The target is a DUF721 domain-containing protein, possibly just one domain of it, with this sequence: MENMRDLLRHNLRQSLRALSPADRLASAWPIACGRVLAERGEIVGLEEGTLTVQVADQTWLQQFNATRSILQHDLQKIAGVPITAIHFERKR

Its site is mostly helical, with hydrophobic side chains lying among charged ones.

The starting binder is a 63-residue minibinder that meets the site with two helices: SNFDSEEEREYRLRMLDRLDDVIDDQMDKVDRYFKQGNEKKLERAVQILKFLMEIYDIIEAQL

The two are predicted to dock like this:
């Protein structure tokens, strides 16, 4: 058998609509923000276009806020899910 | 947007690099669940991989 990865890539490109919006957003998260930021935040919900992200550390909260518009744009494009706002809050 | 064309291309290349890493990690999960016989986790892991590969193709087409 050729490479299992090659076979999976070929077959997988033909069926795209199985994932819920929440799963698409969770998969898009490390792509949009990179590994370092992705490990510091967690998507906890999406309601009426508002994405809520919990951040474990006050120091990282400022960095997430500084990149908010880029993250919103990238997550919407990658996940194919309408996002009109991101709310960052500290996890307690 | 606020990016010029060189910055947009560099940005897309960075995202493709991140996506390569995420896809490789996901392929490892698919292989593990297949070997374990965990059908439910395997099915979900394959669906996530399908999504990631489509995103790769979309971004690559924009280069």
């Amino acid at each position: 058998m050729e490479n299992m990865r090659d076979l999976l890539r070929h077959n997988l490109r033909q069926s795209l609509r199985a994932l819920s919006p929440a799963d698409r957003l969770a998969s898009a998260w490390p792509i949009a923000c990179g590994r370092v930021l992705a490990e510091r935040g967690e998507i906890v919900g999406l309601e009426e276009g508002t994405l809520t992200v919990q951040v474990a550390d006050q120091t990282w909260l400022q960095q997430f806020n500084a990149t908010r518009s880029i993250l919103q744009h990238d997550l919407q494009k990658i996940a194919g899910v309408p996002i009109t706002a991101i709310h960052f809050e500290r996890k307690r | 947007s606020n990016f010029d064309s060189e910055e947009e291309r560099e940005y897309r290349l960075r995202m493709l690099d991140r996506l390569d890493d995420v896809i490789d990690d996901q392929m490892d999960k698919v292989d593990r669940y297949f070997k374990q016989g965990n059908e439910k986790k395997l099915e979900r892991a394959v669906q996530i991989l399908k999504f990631l590969m489509e995103i790769y193709d979309i971004i690559e087409a924009q280069l």

All structures and binding effects here are computed predictions, not measurements. Each design mutates the running best, initially the starting binder.

## Design 1

Q: What does Q to K at position 47, in helix 2, do?

A: The design scores about the same and is not kept. Q47 rests against target L19, while K47 only grazes target A18 and L19.

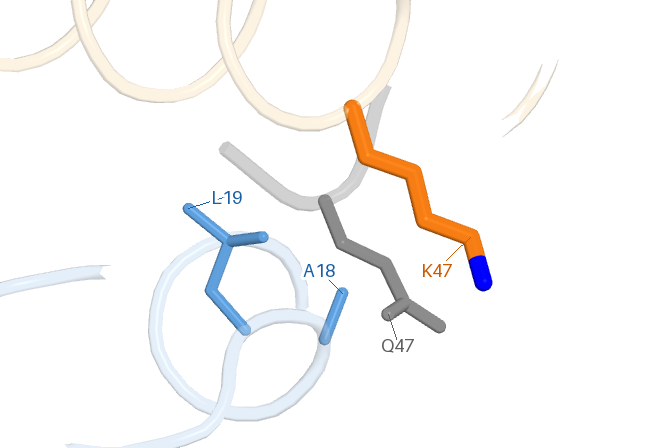
Q to K at position 47 beside target A18 and L19, with the old side chain gray, the new one orange and target residues blue. These views use one predicted model apiece and draw its polar contacts as dashes; the description keeps to bonds found in a majority of the models.

## Design 2

Q: How do V to D at position 30 and L to Y at position 49 fare?

A: They are predicted to impair binding and are dropped. L49 packs against target L8, which V30 brushes. No reliable pose emerges, but added charge and bulk may suit this leucine poorly.

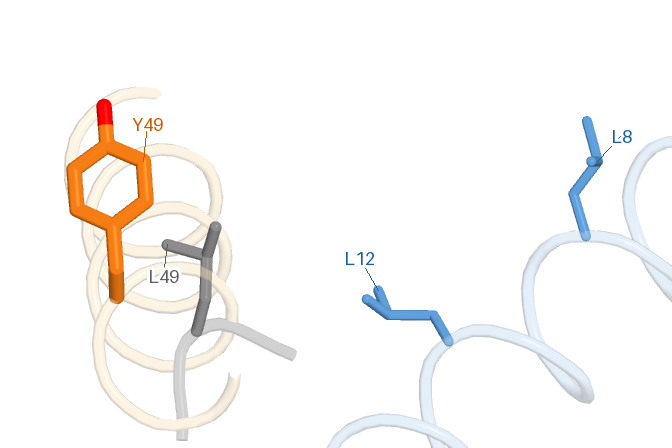
L to Y at position 49 near target L8 and L12.

## Design 3

Q: What about D to E at position 21 with I to T at position 55?

A: The score is essentially unchanged, and neither is kept. The longer E21 forms a salt bridge with target R35, while the smaller, polar T55 nearly loses target I78. These effects may cancel.

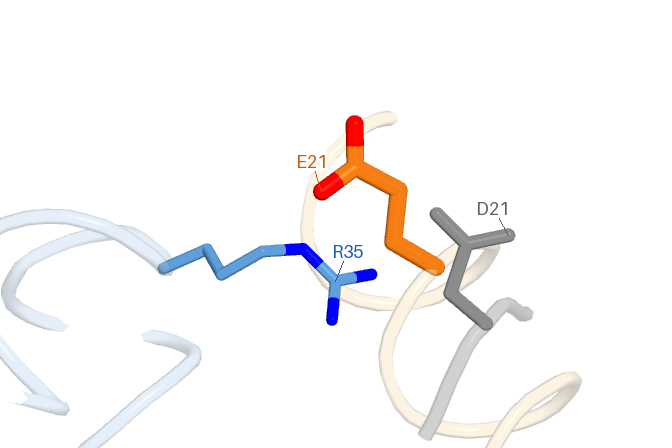
D to E at position 21 near target R35.

## Design 4

Q: What follows from V to L at position 22, in helix 1?

A: This is expected to be a stronger binder and becomes the running best. Valine packs against target P30; leucine also reaches I31, probably filling this hydrophobic patch better. Elsewhere, binder M27 and M53 gain target L8, and D57 pairs with target R9.

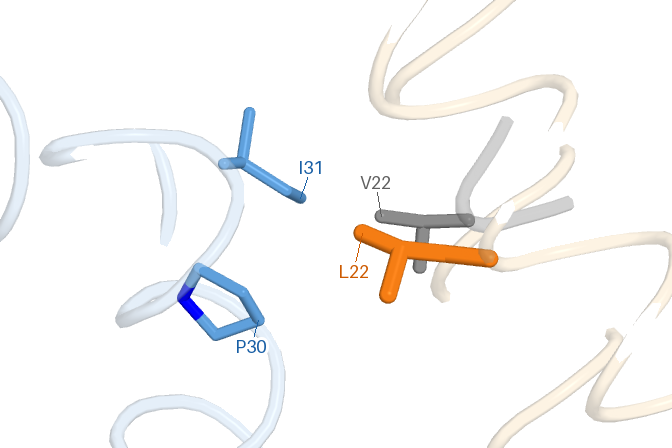
V to L at position 22 beside target P30 and I31.

## Design 5

Q: How do M to L at position 15, Q to K at position 47 and M to R at position 53 combine?

A: The design scores below the running best, which stays. L15 retains target I31 and K47 meets target A18, but R53 loses methionine's packing against target L8 and R9. The pose shifts and other contacts go, perhaps because target R9 repels the new arginine.

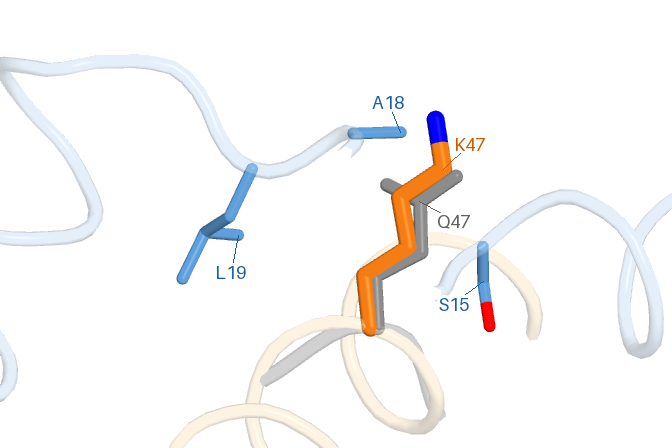
Q to K at position 47 near target S15, A18 and L19, with the old binder overlaid on the new pose.

## Design 6

Q: What happens with R to Q at position 18 and Q to K at position 47?

A: A much weaker binder is expected, and both are discarded. R18, in helix 1, hydrogen-bonds to the backbone of target I31 and packs against I31 and G34. The mutant cannot be placed reliably. K47 alone changed little, so losing R18 is the likelier cause.

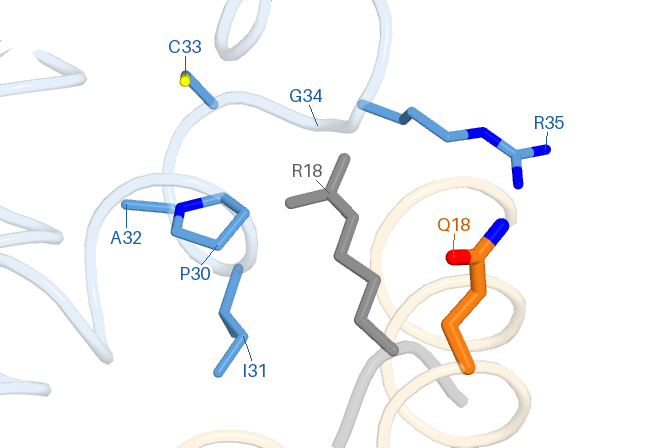
R to Q at position 18 beside target P30 through R35.

## Design 7

Q: What about I to V at position 23 with E to L at position 54?

A: The pair is far inferior by the score and is dropped. I23 only skims target R5, E54 has no steady partner, and the new pose is uncertain. The contacts do not explain this loss.

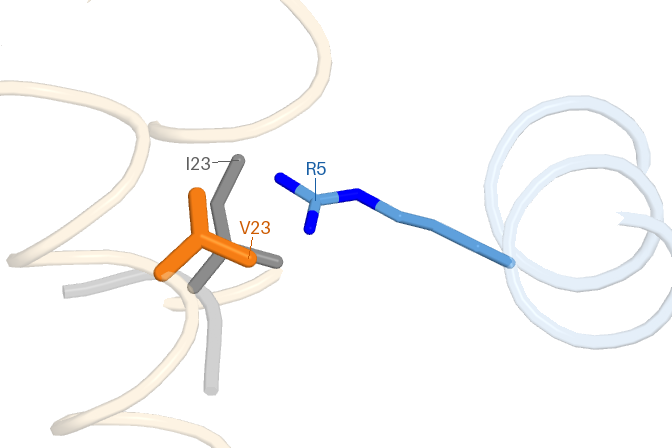
I to V at position 23 near target R5.

## Design 8

Q: What does K to N at position 50 do?

A: It scores about level and is not adopted. Either side chain packs against target L12 from helix 2, although binder M27 and M53 lose target L8.

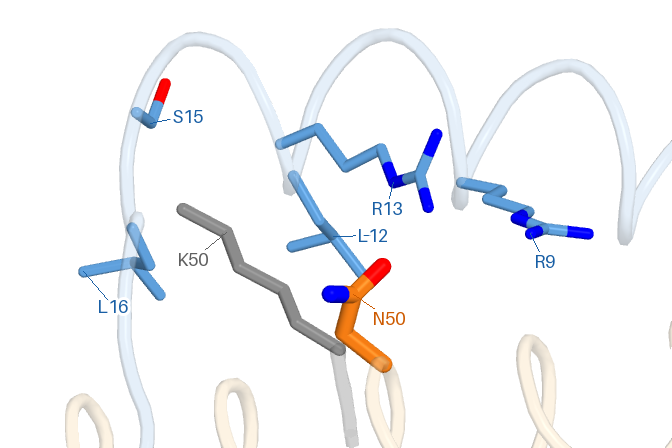
K to N at position 50 near target R9, L12 and R13.

## Design 9

Q: How do L to W at position 22 and D to Q at position 57 fare?

A: They are predicted to impair binding greatly and are discarded. No dependable pose results. Tryptophan may be too large for leucine's place against target P30 and I31, and neutral glutamine cannot replace the salt bridges from D57 to target R9 and R13.

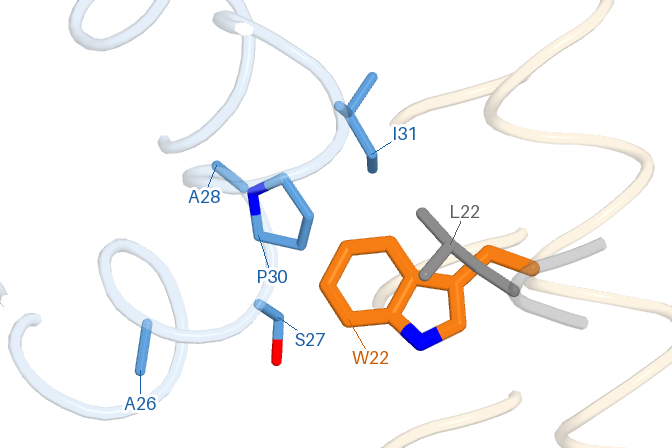
L to W at position 22 near target S27, P30 and I31.

## Design 10

Q: What comes of L to P at position 22, I to L at position 23 and M to E at position 53?

A: The design scores below the running best and is set aside. In a shifted pose, P22 keeps target P30 but loses I31, L23 has no steady contact, and E53 leaves target L8 and R9. Proline may also distort helix 1.

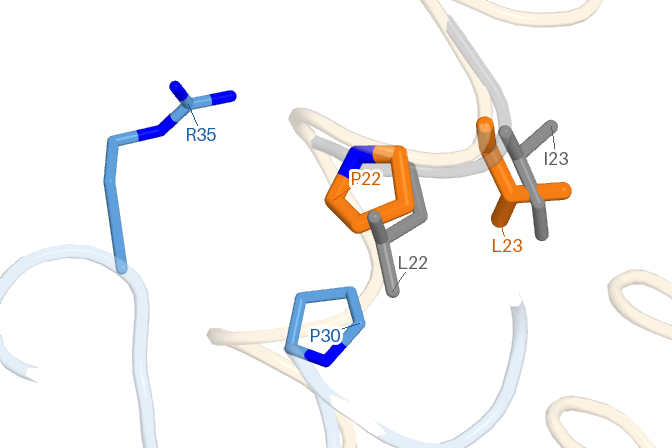
L to P at position 22 and I to L at position 23 near target P30 and R35, with the old binder overlaid on the new pose.

## Design 11

Q: What about D to E at position 25 with K to R at position 35?

A: Together they are predicted to improve binding, and both carry forward. D25 has no steady contact in the running best, whereas E25 forms a salt bridge with target R35. Binder position 35 lacks a steady partner either way, so glutamate's longer reach is the likelier explanation. Binder M15 also trades target I31 for D74.

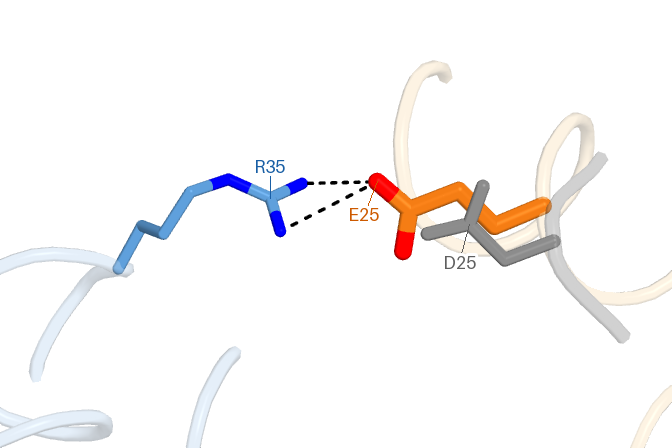
D to E at position 25 near target R35.

## Design 12

Q: How do Y to H at position 11, R to F at position 44 and Q to K at position 47 combine?

A: The design is superior by the score and becomes the running best. H11 preserves the hydrogen bond to target D74. F44 exchanges a salt bridge with target D23 for packing against target L19 and D23. K47 keeps target L19 but loses a backbone hydrogen bond to target R17. Added hydrophobic contact may help, though no mutation is isolated.

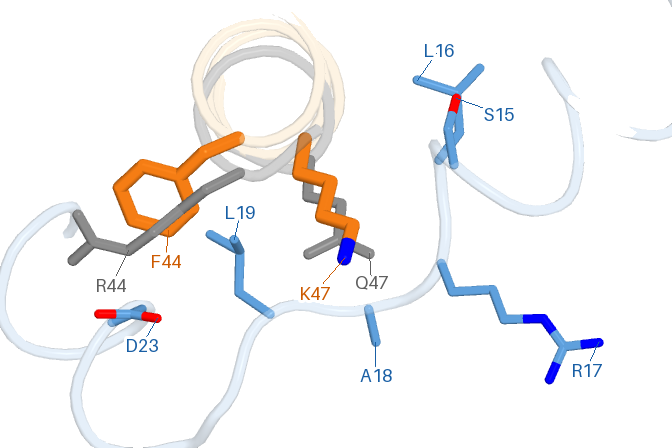
Q to K at position 47 and R to F at position 44 near target R17, L19 and D23.

## Design 13

Q: What happens with R to Q at position 18 and I to N at position 48?

A: The design scores far below the running best and is dropped. Q18 still touches target G34 but loses the backbone hydrogen bonds to I31 and A32. N48 swaps packing against target L19 for a hydrogen bond to target S27, apparently poor compensation.

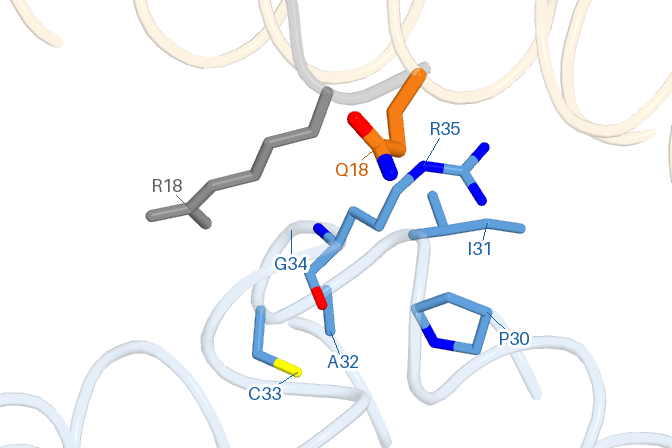
R to Q at position 18 near target I31, A32 and G34.

## Design 14

Q: What does F to W at position 51, in helix 2, do?

A: It is expected to give a much weaker binder and is not kept. F51 nestles among target L19, R24, S27 and I78. The mutant has no trustworthy pose, suggesting that this pocket cannot take the larger ring system.

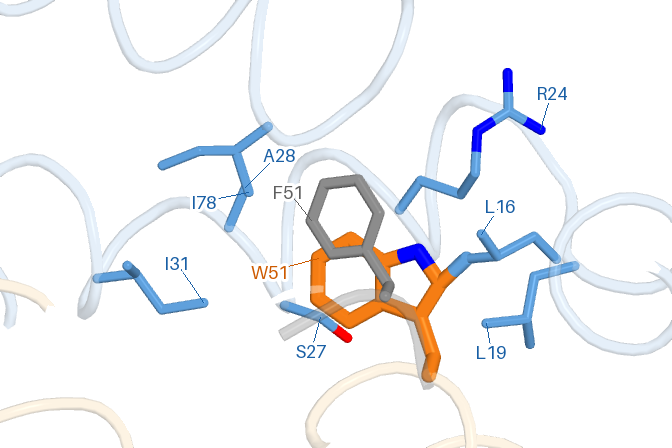
F to W at position 51 among target L19, R24, S27 and I78.

## Design 15

Q: What comes of R to F at position 18, E to Q at position 25 and E to H at position 43?

A: The result is far inferior by the score, so the running best stands. F18 lies against target P30, G34 and R35 but cannot donate arginine's hydrogen bonds. Q25 loses the salt bridge to target R35, and position 43 remains without a partner. New salt bridges elsewhere apparently fail to compensate.

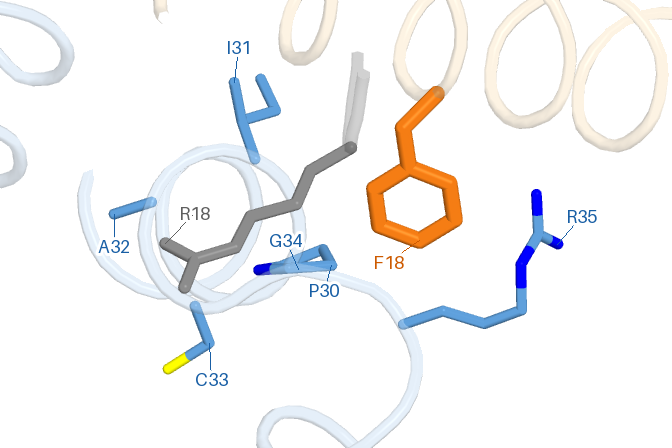
R to F at position 18 beside target P30 through R35.

## Design 16

Q: How do S to T at position 5 and L to S at position 22 fare?

A: They are predicted to impair binding, and neither stays. Position 5 makes no steady contact either way. Small, polar S22 only brushes target P30 and I31, so lost hydrophobic packing is the probable cost.

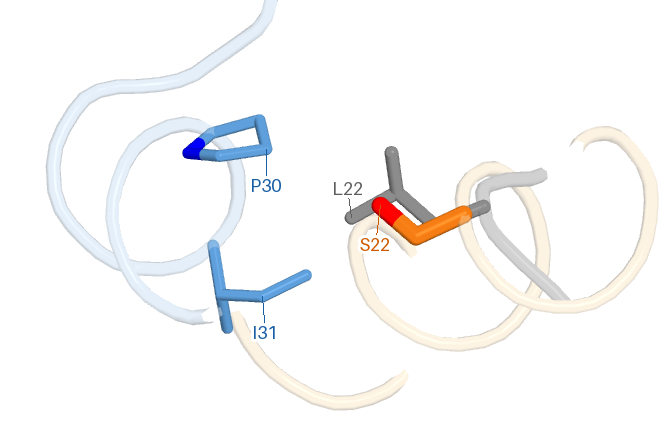
L to S at position 22 beside target P30 and I31.

## Design 17

Q: What about R to E at position 18 with K to L at position 47?

A: The pair scores far below the running best and is discarded. L47 keeps target L19. E18 gains a salt bridge with target R35 but forfeits the backbone hydrogen bonds, and binder L22 loses target I31. Backbone carbonyls need a donor, which glutamate's charged side chain lacks.

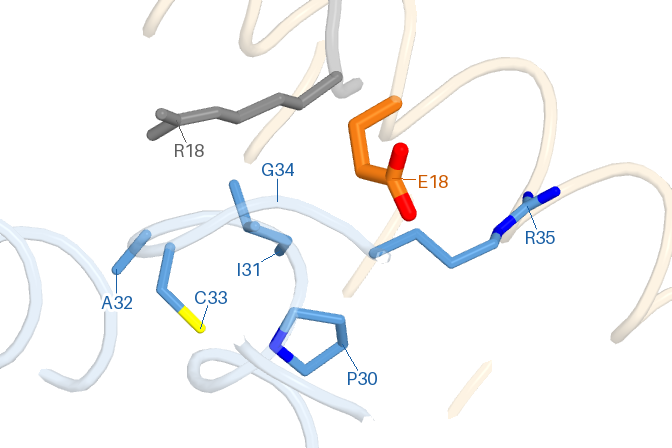
R to E at position 18 beside target P30 through R35.

## Design 18

Q: What follows from L to A at position 19 and I to V at position 55?

A: A stronger binder is expected, making this the running best. A19 still contacts target I31, and V55 adds I31 to its contact with target I78. Binder M15 gains target D74 and I78, while F51 trades target I78 for A28. Smaller nonpolar side chains may let both helices settle closer.

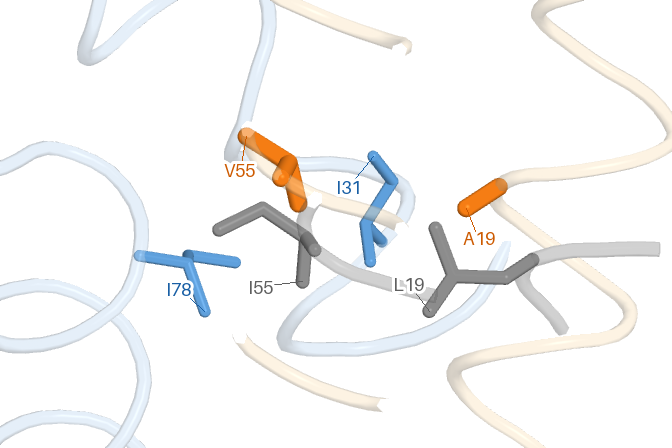
I to V at position 55 and L to A at position 19 near target I31 and I78.

## Design 19

Q: What happens with R to L at position 12 and K to N at position 50?

A: Predicted binding hardly changes, and neither is adopted. Position 12 has no steady partner before or after, and N50 only grazes target L12. Binder Q62 gains a hydrogen bond to target K77, perhaps offsetting packing lost by binder M15 and I58.

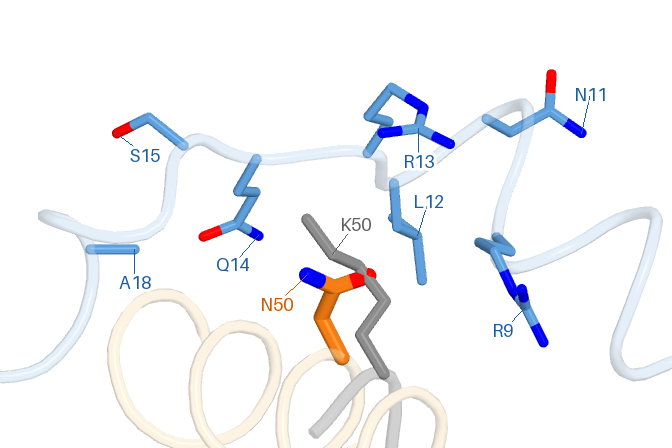
K to N at position 50 near target L12, R13 and S15.

## What the target favors

Design 18 is the overall best. It combines the mutations of designs 4, 11, 12 and 18 and scores far above the start, with a confidently predicted interface: SNFDSEEEREHRLRMLDRADDLIDEQMDKVDRYFRQGNEKKLEFAVKILKFLMEVYDIIEAQL

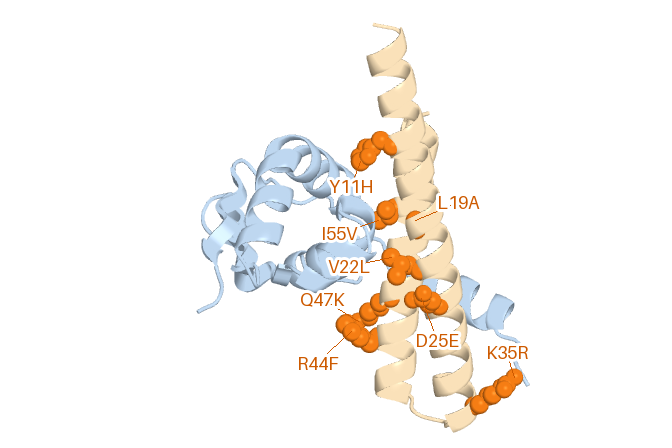
The final complex, with the target pale blue, the binder pale orange and side chains that differ from the start as orange spheres.

On binder helix 1, the predictions favor R18 donating hydrogen bonds to the target backbone around I31. Every design replacing it scores far lower, although each carries other mutations too. They also favor a medium-sized hydrophobe, L22, against target P30 and I31. The best design pairs acidic E25 with target R35 and keeps a hydrogen bond from position 11 to target D74.

On helix 2, they favor F51 in its pocket and nonpolar F44 and I48 against target L19. Small A19 and V55, tested only together, suit the patch at target I31 and I78 alongside binder M15. Positions 47 and 50 tolerate the polar swaps tried.

The predictions argue against tryptophan at position 51 and, less directly because the mutations came in groups, against tryptophan, proline or serine at 22 and charge at 30 or 53 near target L8.